The binder covers a largely helical surface, with neighboring loops, on a DUF1284 domain-containing protein. It is an antibody Fv, and its heavy and light chains are numbered sequentially rather than by an antibody scheme. Every structure and every verdict on binding here is computed, not measured.

Target: MSRLRGHHLICLNFFKGEGYSEDFVENLRRVVSDSEIEVVFGADDVCERCPYLKDGVCSYSESAEEEVTELDQMAYRLLSTYPGQRTTWHEVKEKLPEIMRTWKEFACSECDWKTVCEEHEEWKKY

Starting design and first baseline: VH: QVQLVQSGAEVKKPGASVKVSCKAFGYNFLIYAMHWVRQAPGQGLEWVGWIRPFTGRTRYAQKFQGRVTMTRDTSISTAYMELSRLRSDDTAVYYCARIPFGGRGKDSSWGQGTMVTVSS VL: DIQMTQSPSSVSASVGDRVTIACQASQYIRNRLNWYQQRPGKAPQLLIYKATNLHSGVPSRFSGSGSGTDFTLTINSLQPEDFATYYCQQDDRQSSTFGGGTKLEIK

Predicted complex (target, then binder):
């Protein structure tokens, strides 16, 4: 069972084998293949192998952890979930048609990975 | 249709504070940043800062750090800008605006402006 | 904060003229540059977003170009209603900054 923060619940549906490092990408493949999810707050199983994890927070930029925490909070609201709850990739995917218009406007427009996600057929559907 | 409605004109003395409100209509208040921009008489546009209404996170222009506070009340879709320690060169029209920002948006909507006059 | 230098500060031109207005950023801002028109006593109105995209309802005589640090607004075949002040605005990432403005006066 993978432990995932809010924005990873949405964004990893569009994973195409690209990421910050080879170790990070290998970990992502493991996480997305695990069908069961515990929703968590803060650094999660994806962050565990991220080269930007420093002292339990994201250091990708000066304000990175504040930014990703804001994304997480919107994700919990859109998915009607919260930290400590269990879910599955199937349950998350069922909600994507309903939530992706809002998520694209809120999150994807400023995302450094937008050009990668834009090529994903499932992302394009919304 | 997007509409931003601001509070009325204010006259203040130097050293006082002013709080301007901006009520949003016609869109999801939570997902777009609200910007504050001022314009002194005969002068150009000056960005003051933004607030992200969902979390209340803010960013201010360096010039206003320590004097400006932006807040919001999500239950009434209203943003606020408070400017303290007013001086005569703070006399300006203050706009709230939803403008293209961070790669989002292809529209702009501006409030009608709030004249703040600072005089002794 | 990113500085936006706009030139000229004012220009006089005749109806039918072609006018260009320049905007320079103090650092690389990709294509994150917008242009506004402001008529006296009115709030600014968006003309162009992401450097080159015409906002809905804006006449085709307006065009934007540039990327990186150097940007240009062009008005072809100037019309009487184009008398206004024009501002560029950067929206790269976490801040926004306006240029000083260009006042367009019609002879």
């Amino acid at each position: 069972m993978s432990r995932l923060r809010g924005h990873h619940l949405i964004c990893l549906n569009f994973f195409k084998g690209e990421g910050y490092s080879e170790d990070f990408v290998e970990n992502l493949r493991r996480v997305v293949s695990d069908s069961e999810i515990e929703v968590v707050f803060g650094a999660d199983d994806v962050c565990e192998r991220c080269p930007y994890l420093k002292d339990g927070v994201c250091s990708y930029s000066e304000s990175a952890e504040e930014e990703v925490t804001e994304l997480d909070q919107m994700a919990y609201r859109l998915l009607s979930t919260y930290p400590g709850q269990r879910t599955t990739w199937h349950e998350v995917k069922e909600k994507l048609p309903e939530i992706m218009r809002t998520w694209k406007e809120f999150a994807c427009s400023e995302c450094d990975w937008k050009t990668v996600c834009e090529e994903h057929e499932e992302w394009k559907k919304y | 249709q997007v509409q931003l409605v601001q509070s009325g004109a204010e006259v203040k003395k130097p050293g006082a504070s002013v709080k301007v409100s901006c009520k949003a209509f016609g869109y999801n208040f939570l997902i777009y940043a609200m910007h504050w921009v001022r314009q002194a008489p005969g002068q150009g546009l000056e960005w003051v800062g933004w607030i992200r209404p969902f979390t209340g996170r803010t960013r201010y222009a360096q010039k206003f750090q320590g004097r400006v506070t932006m807040t919001r009340d999500t239950s009434i879709s209203t943003a606020y800008m408070e400017l303290s320690r007013l001086r005569s060169d703070d006399t300006a029209v203050y706009y709230c605006a939803r403008i293209p920002f961070g790669g989002r948006g292809k529209d702009s909507s501006w409030g009608q402006g709030t004249m703040v006059t600072v005089s002794s | 904060d990113i500085q936006m230098t706009q030139s000229p500060s004012s220009v006089s031109a005749s109806v039918g003229d072609r006018v260009t207005i320049a905007c320079q950023a103090s650092q690389y801002i990709r294509n994150r540059l917008n242009w506004y028109q402001q008529r006296p006593g009115k709030a600014p109105q968006l003309l162009i977003y992401k450097a080159t995209n015409l906002h809905s309802g804006v006449p085709s005589r307006f065009s934007g170009s540039g990327s990186g640090t150097d940007f240009t607004l062009t008005i072809n075949s100037l019309q009487p209603e184009d008398f206004a002040t024009y501002y560029c605005q950067q929206d790269d990432r976490q801040s926004s900054t306006f240029g000083g403005g260009t006042k367009l006066e019609i002879k």

Problem. Heavy Phe54, in CDR-H2, rests against target Gln73, Met74 and Arg77. What is your verdict on Phe54 to Met: a help, a hindrance, or neither?

Solution. A predicted hindrance, so the baseline stands. No reliable pose emerges, but a flexible chain may cover this patch less well than a flat ring.

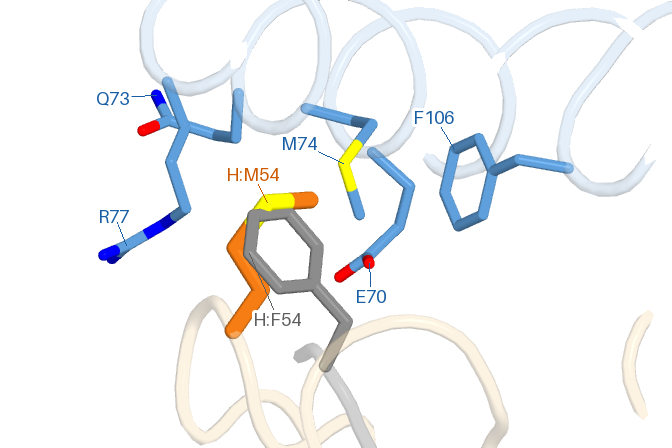
Heavy Phe54 to Met, with the old side chain gray, the new one orange, and target residues including Gln73, Met74 and Arg77 blue. In every panel, a dashed line is a polar contact in that particular model; a bond that most other predictions lack is treated as absent in the text.

Problem. Heavy Arg52, in CDR-H2, forms a salt bridge with target Glu70; light Arg93, in CDR-L3, has no steady partner. Is Arg52 to Lys with Arg93 to Tyr good news or bad?

Solution. Neither, by prediction, and the baseline stays. Lys52 keeps the bridge, suggesting that either positive side chain serves. Tyr93 finds no partner, and heavy Thr55 loses its hold on Glu70.

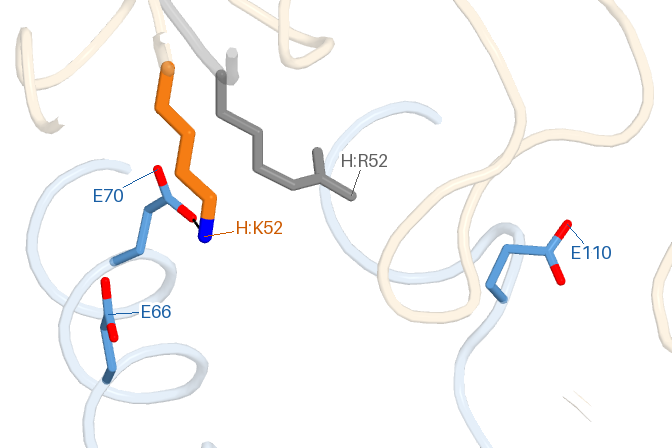
Heavy Arg52 to Lys, near target Glu66 and Glu70.

Problem. Heavy Arg52 and Arg57 both bridge to target Glu70, and Arg57 also lies against target Glu66. What is Arg52 to His with Arg57 to Asn likely to do to binding?

Solution. Likely diminish it greatly, so both are dropped. The pose is uncertain, but removing two positive charges beside these glutamates is a plausible cause.

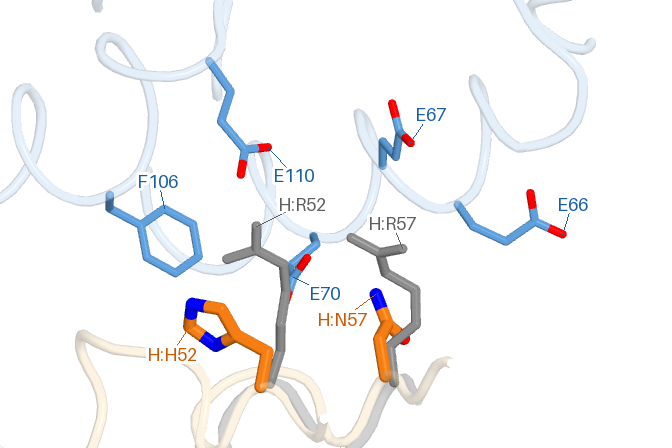
Heavy Arg52 to His and Arg57 to Asn, overlaid on the earlier pose near target Glu66 and Glu70.

Problem. Heavy Arg57 pairs with target Glu70, while heavy Arg104, in CDR-H3, hydrogen-bonds to the backbone of target Phe106. Does Arg57 to Lys with Arg104 to Met make a weaker or stronger binder?

Solution. A weaker one, as modelled, and the baseline holds. Without a dependable pose, neither replacement can be singled out.

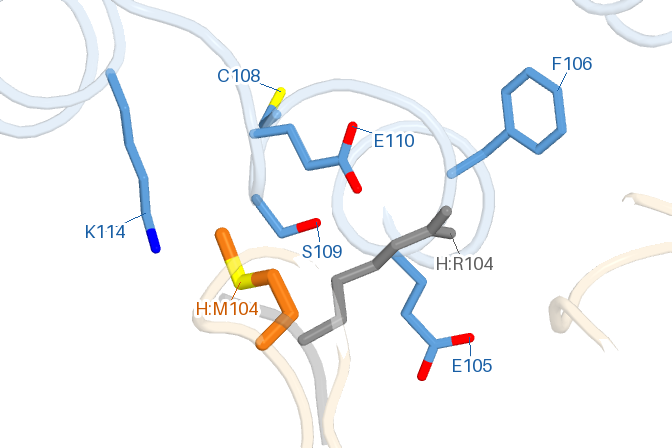
Heavy Arg104 to Met, overlaid on the earlier pose near target Phe106 and Glu110.

Problem. Heavy Phe54 covers target Met74 and its neighbors; light Arg32, in CDR-L1, makes no lasting contact. With Phe54 to Glu and Arg32 to Ser, is binding tighter or looser?

Solution. Far looser, by prediction, so neither is kept. The pose is unresolved, though a carboxylate probably suits neither greasy Met74 nor nearby target Glu70.

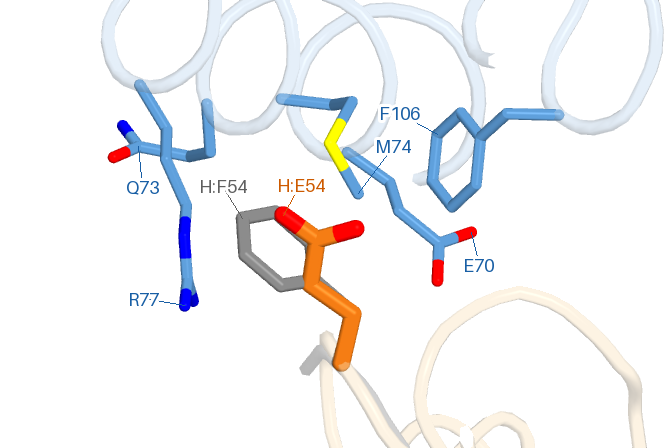
Heavy Phe54 to Glu, overlaid on the earlier pose near target Glu70, Met74 and Arg77.

Problem. Take heavy Phe54, on that same patch, and heavy Arg104, at the target Phe106 backbone. Is Phe54 to Arg with Arg104 to Asn better or worse than the baseline?

Solution. Worse in the calculation, with no trustworthy pose, and we set it aside. Losing the ring may again matter, although the replacements are not separated.

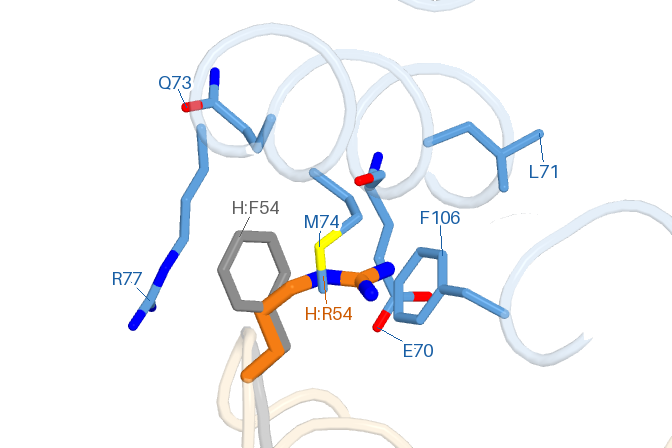
Heavy Phe54 to Arg, overlaid on the earlier pose near target Gln73, Met74 and Arg77.

Problem. Light Arg30, in CDR-L1, and light Asp91, in CDR-L3, have no steady target contacts. Your verdict on Arg30 to Lys with Asp91 to Ser?

Solution. A predicted help, and this becomes the baseline. Lys30 only grazes target Asp112 and Ser91 has no steady contact, but light Arg93 now bridges to target Glu67 and bonds to the target Glu110 backbone. Removing a nearby negative charge may free Arg93, though neither replacement is tested alone.

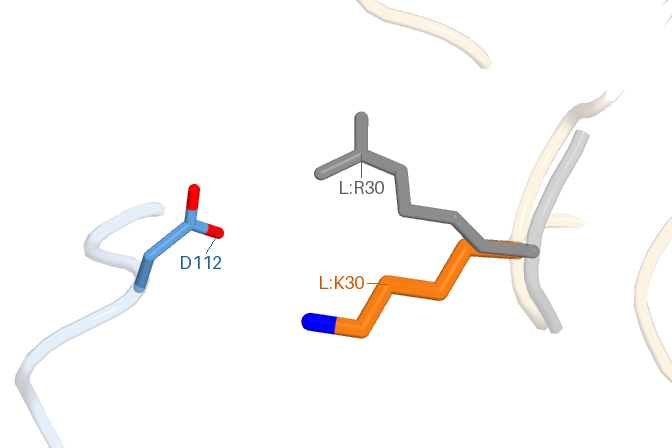
Light Arg30 to Lys near target Asp112, with the old binder overlaid on the new pose.

Problem. Heavy Arg52 still pairs with target Glu70, and the patch under heavy Phe54 now includes target Phe106. Is Arg52 to Glu with Phe54 to Glu good news or bad?

Solution. Very bad news for predicted binding; the baseline remains. No firm pose results, but two new acids near Glu70 presumably bring repulsion, besides costing the bridge and the ring.

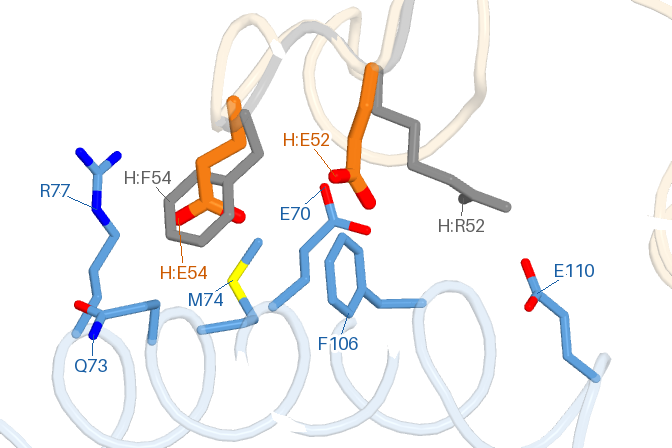
Heavy Arg52 to Glu and Phe54 to Glu, overlaid on the earlier pose near target Glu70 and Met74.

Problem. Light Arg93 bridges to target Glu67 and Glu110, while light Gln94 brushes target Glu62 and Ser63. What is Arg93 to Phe with Gln94 to His likely to do?

Solution. Likely weaken binding sharply, so both are discarded. The pose is unsettled. An aromatic residue is tolerated at light 93 in the second trial, but here it probably costs salt bridges that have since formed.

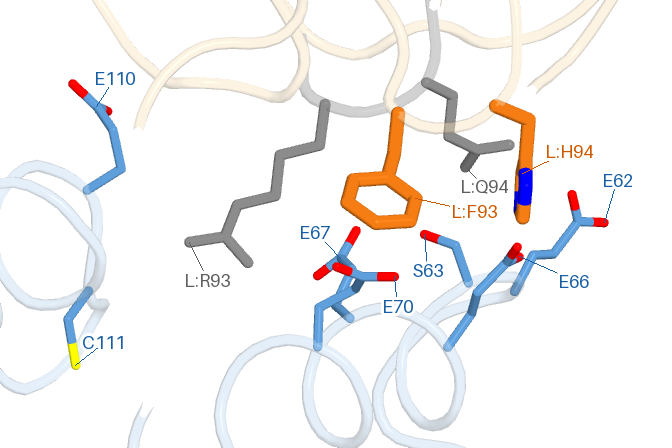
Light Arg93 to Phe and Gln94 to His, near target Ser63, Glu67 and Glu110.

Problem. Heavy Gly102, in CDR-H3, just reaches target Glu110. Does Gly102 to Pro make a weaker or stronger binder?

Solution. About equivalent, as computed, so glycine stays. Pro102 skims target Ser109 and Glu110, and heavy Arg104 loses its contacts with target Phe106, which suggests they are dispensable.

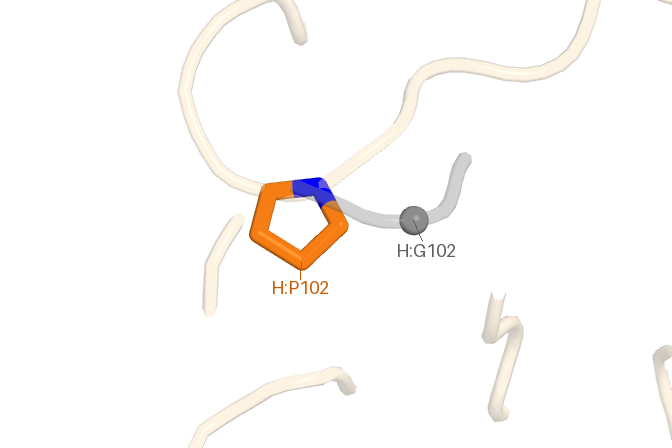
Heavy Gly102 to Pro, with the old binder overlaid on the new pose and no target residue close enough to draw.

Problem. Heavy Arg104 hydrogen-bonds to target Ser109 and the Phe106 backbone, and bridges to target Glu110. Does the Arg104 to Ala variant bind more tightly or more loosely?

Solution. More tightly, by prediction, making it the baseline. Ala104 scarcely meets Glu110, so the contacts do not explain the gain. Perhaps fitting arginine into this loop arrangement costs more than its bonds repay.

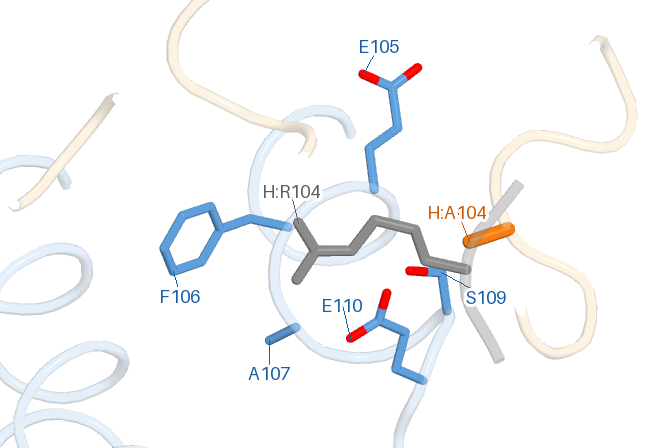
Heavy Arg104 to Ala, near target Phe106, Ser109 and Glu110.

Problem. Heavy Arg57 bridges to target Glu66 and Glu70; light Arg93 holds target Glu67 and the Glu110 backbone. Is Arg57 to Leu with Arg93 to Gly better or worse?

Solution. Far worse, as modelled, and both arginines stay. Leu57 still leans on Glu66 but cannot pair with its charge, and Gly93 loses contact. The missing salt bridges probably account for the drop.

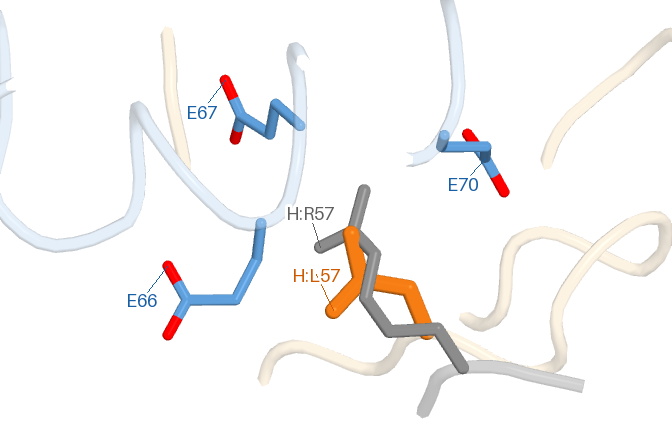
Heavy Arg57 to Leu, near target Glu66, Glu67 and Glu70.

Problem. In CDR-H3, heavy Ile99 has no steady target contact and heavy Gly102 grazes target Ser109. Is Ile99 to Gly with Gly102 to Pro a help, a hindrance, or neither?

Solution. A computed help, and both enter the baseline. Gly99 stays clear of the target and Pro102 brushes target Glu110, while heavy Tyr32 settles against target Glu105 and light Gln94 hydrogen-bonds to target Glu67. Proline alone is neutral on an earlier baseline, so Gly99 or Ala104 may help the loop accommodate it.

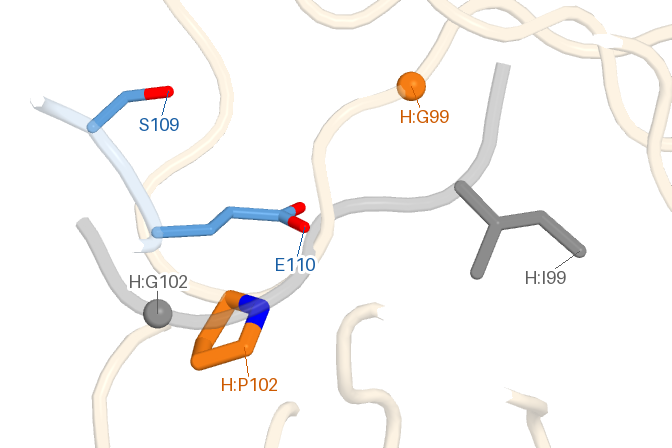
Heavy Ile99 to Gly and Gly102 to Pro, near target Ser109 and Glu110.

Problem. Neither heavy Ala104 nor light Lys30 now touches the target steadily. Is Ala104 to Arg with Lys30 to Arg good news or bad?

Solution. Bad news, by prediction; the baseline is unchanged. Arg104 regains the target Phe106 backbone, Arg30 bridges to target Asp112, and other light-chain bonds appear, but light Arg93 loses its backbone bond and packing at target Glu110. The gains may come at the expense of better-placed contacts.

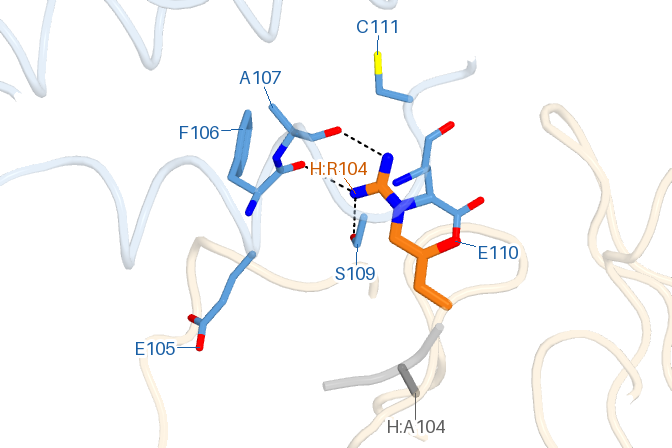
Heavy Ala104 to Arg near target Phe106, Ser109 and Glu110, with the old binder overlaid on the new pose.

Problem. Heavy Ala104 and Asp107, both in CDR-H3, lack steady target contacts. What is Ala104 to Arg with Asp107 to Gly likely to do to binding?

Solution. Likely enhance it, and both are carried forward. The pose shifts: Arg104 bridges to target Glu67 in place of light Arg93, and heavy Phe101 rests on that glutamate too. Heavy Arg52 gains a bridge to target Glu66, while heavy Arg57 loses its bridge to target Glu70. Removing Asp107 may release the loop to aim Arg104 at a more suitable partner.

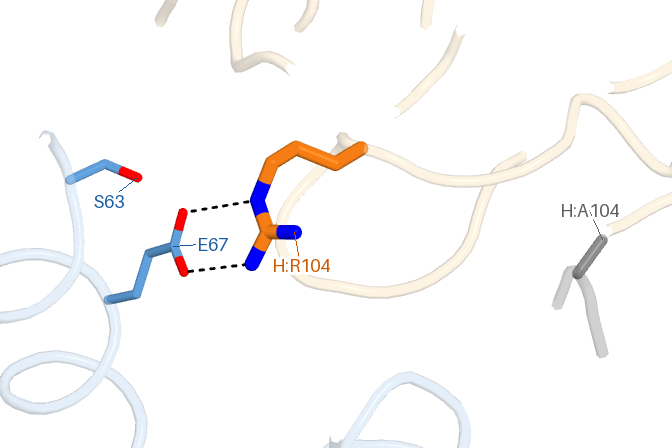
Heavy Ala104 to Arg near target Ser63 and Glu67, with the old binder overlaid on the new pose.

Problem. Heavy Phe54 spans target Glu70, Gln73, Met74 and Arg77, and heavy Arg57 pairs with target Glu66. Does Phe54 to Met with Arg57 to Ser make a weaker or stronger binder?

Solution. Much weaker, as predicted, so the baseline stands. Met54 misses Arg77 and Ser57 has no steady contact. Heavy Arg59 picks up Glu66, but heavy Arg52 and light Gln94 lose their bonds to it. Reduced packing and disrupted charge pairing probably add together.

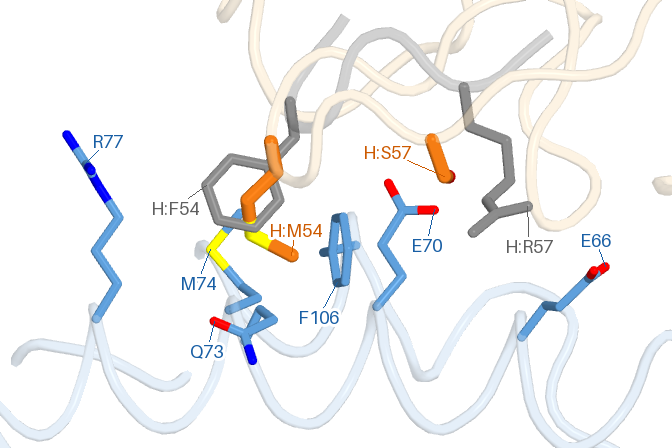
Heavy Phe54 to Met and Arg57 to Ser, near target Glu66, Met74 and Arg77.

The best design comes from the fifteenth trial and is predicted to bind far better than the start, with a confidently modelled interface. It carries light Lys30 and Ser91 and heavy Gly99, Pro102 and Gly107, with heavy Arg104 restored.

Final design: VH: QVQLVQSGAEVKKPGASVKVSCKAFGYNFLIYAMHWVRQAPGQGLEWVGWIRPFTGRTRYAQKFQGRVTMTRDTSISTAYMELSRLRSDDTAVYYCARGPFPGRGKGSSWGQGTMVTVSS VL: DIQMTQSPSSVSASVGDRVTIACQASQYIKNRLNWYQQRPGKAPQLLIYKATNLHSGVPSRFSGSGSGTDFTLTINSLQPEDFATYYCQQSDRQSSTFGGGTKLEIK

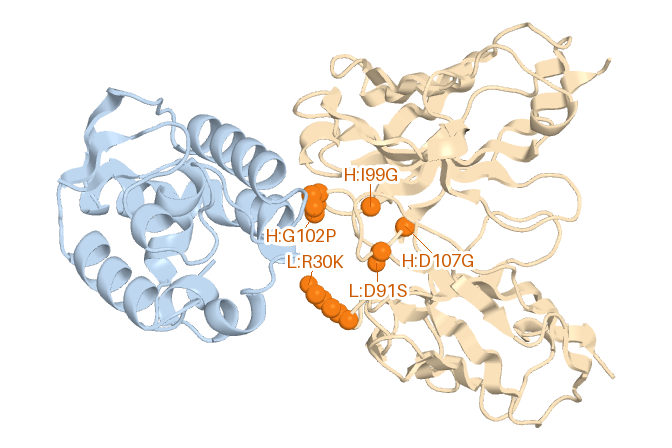
The final complex, with the target pale blue, the binder pale orange, and side chains that differ from the start as orange spheres.

What, then, does this target want? The predictions favor positive side chains at heavy 52 and 57, facing target Glu66 and Glu70, and an aromatic ring at heavy 54, over target Met74. Heavy Ile31 and Phe101 add nonpolar packing around target Phe106, and light Arg32 pairs with target Asp112. Heavy Tyr32, heavy Thr55 and light Gln94 supply hydrogen bonds to the target's glutamates.

Arginine at heavy 104 is favored alongside Gly107, where it reaches target Glu67; in the earlier pose, alanine does better. The predictions discourage acids at heavy 52 and 54, giving up the Phe54 ring, and stripping positive charge from CDR-H2. They also favor exploring loop positions with little direct contact, where replacements may help their neighbors engage.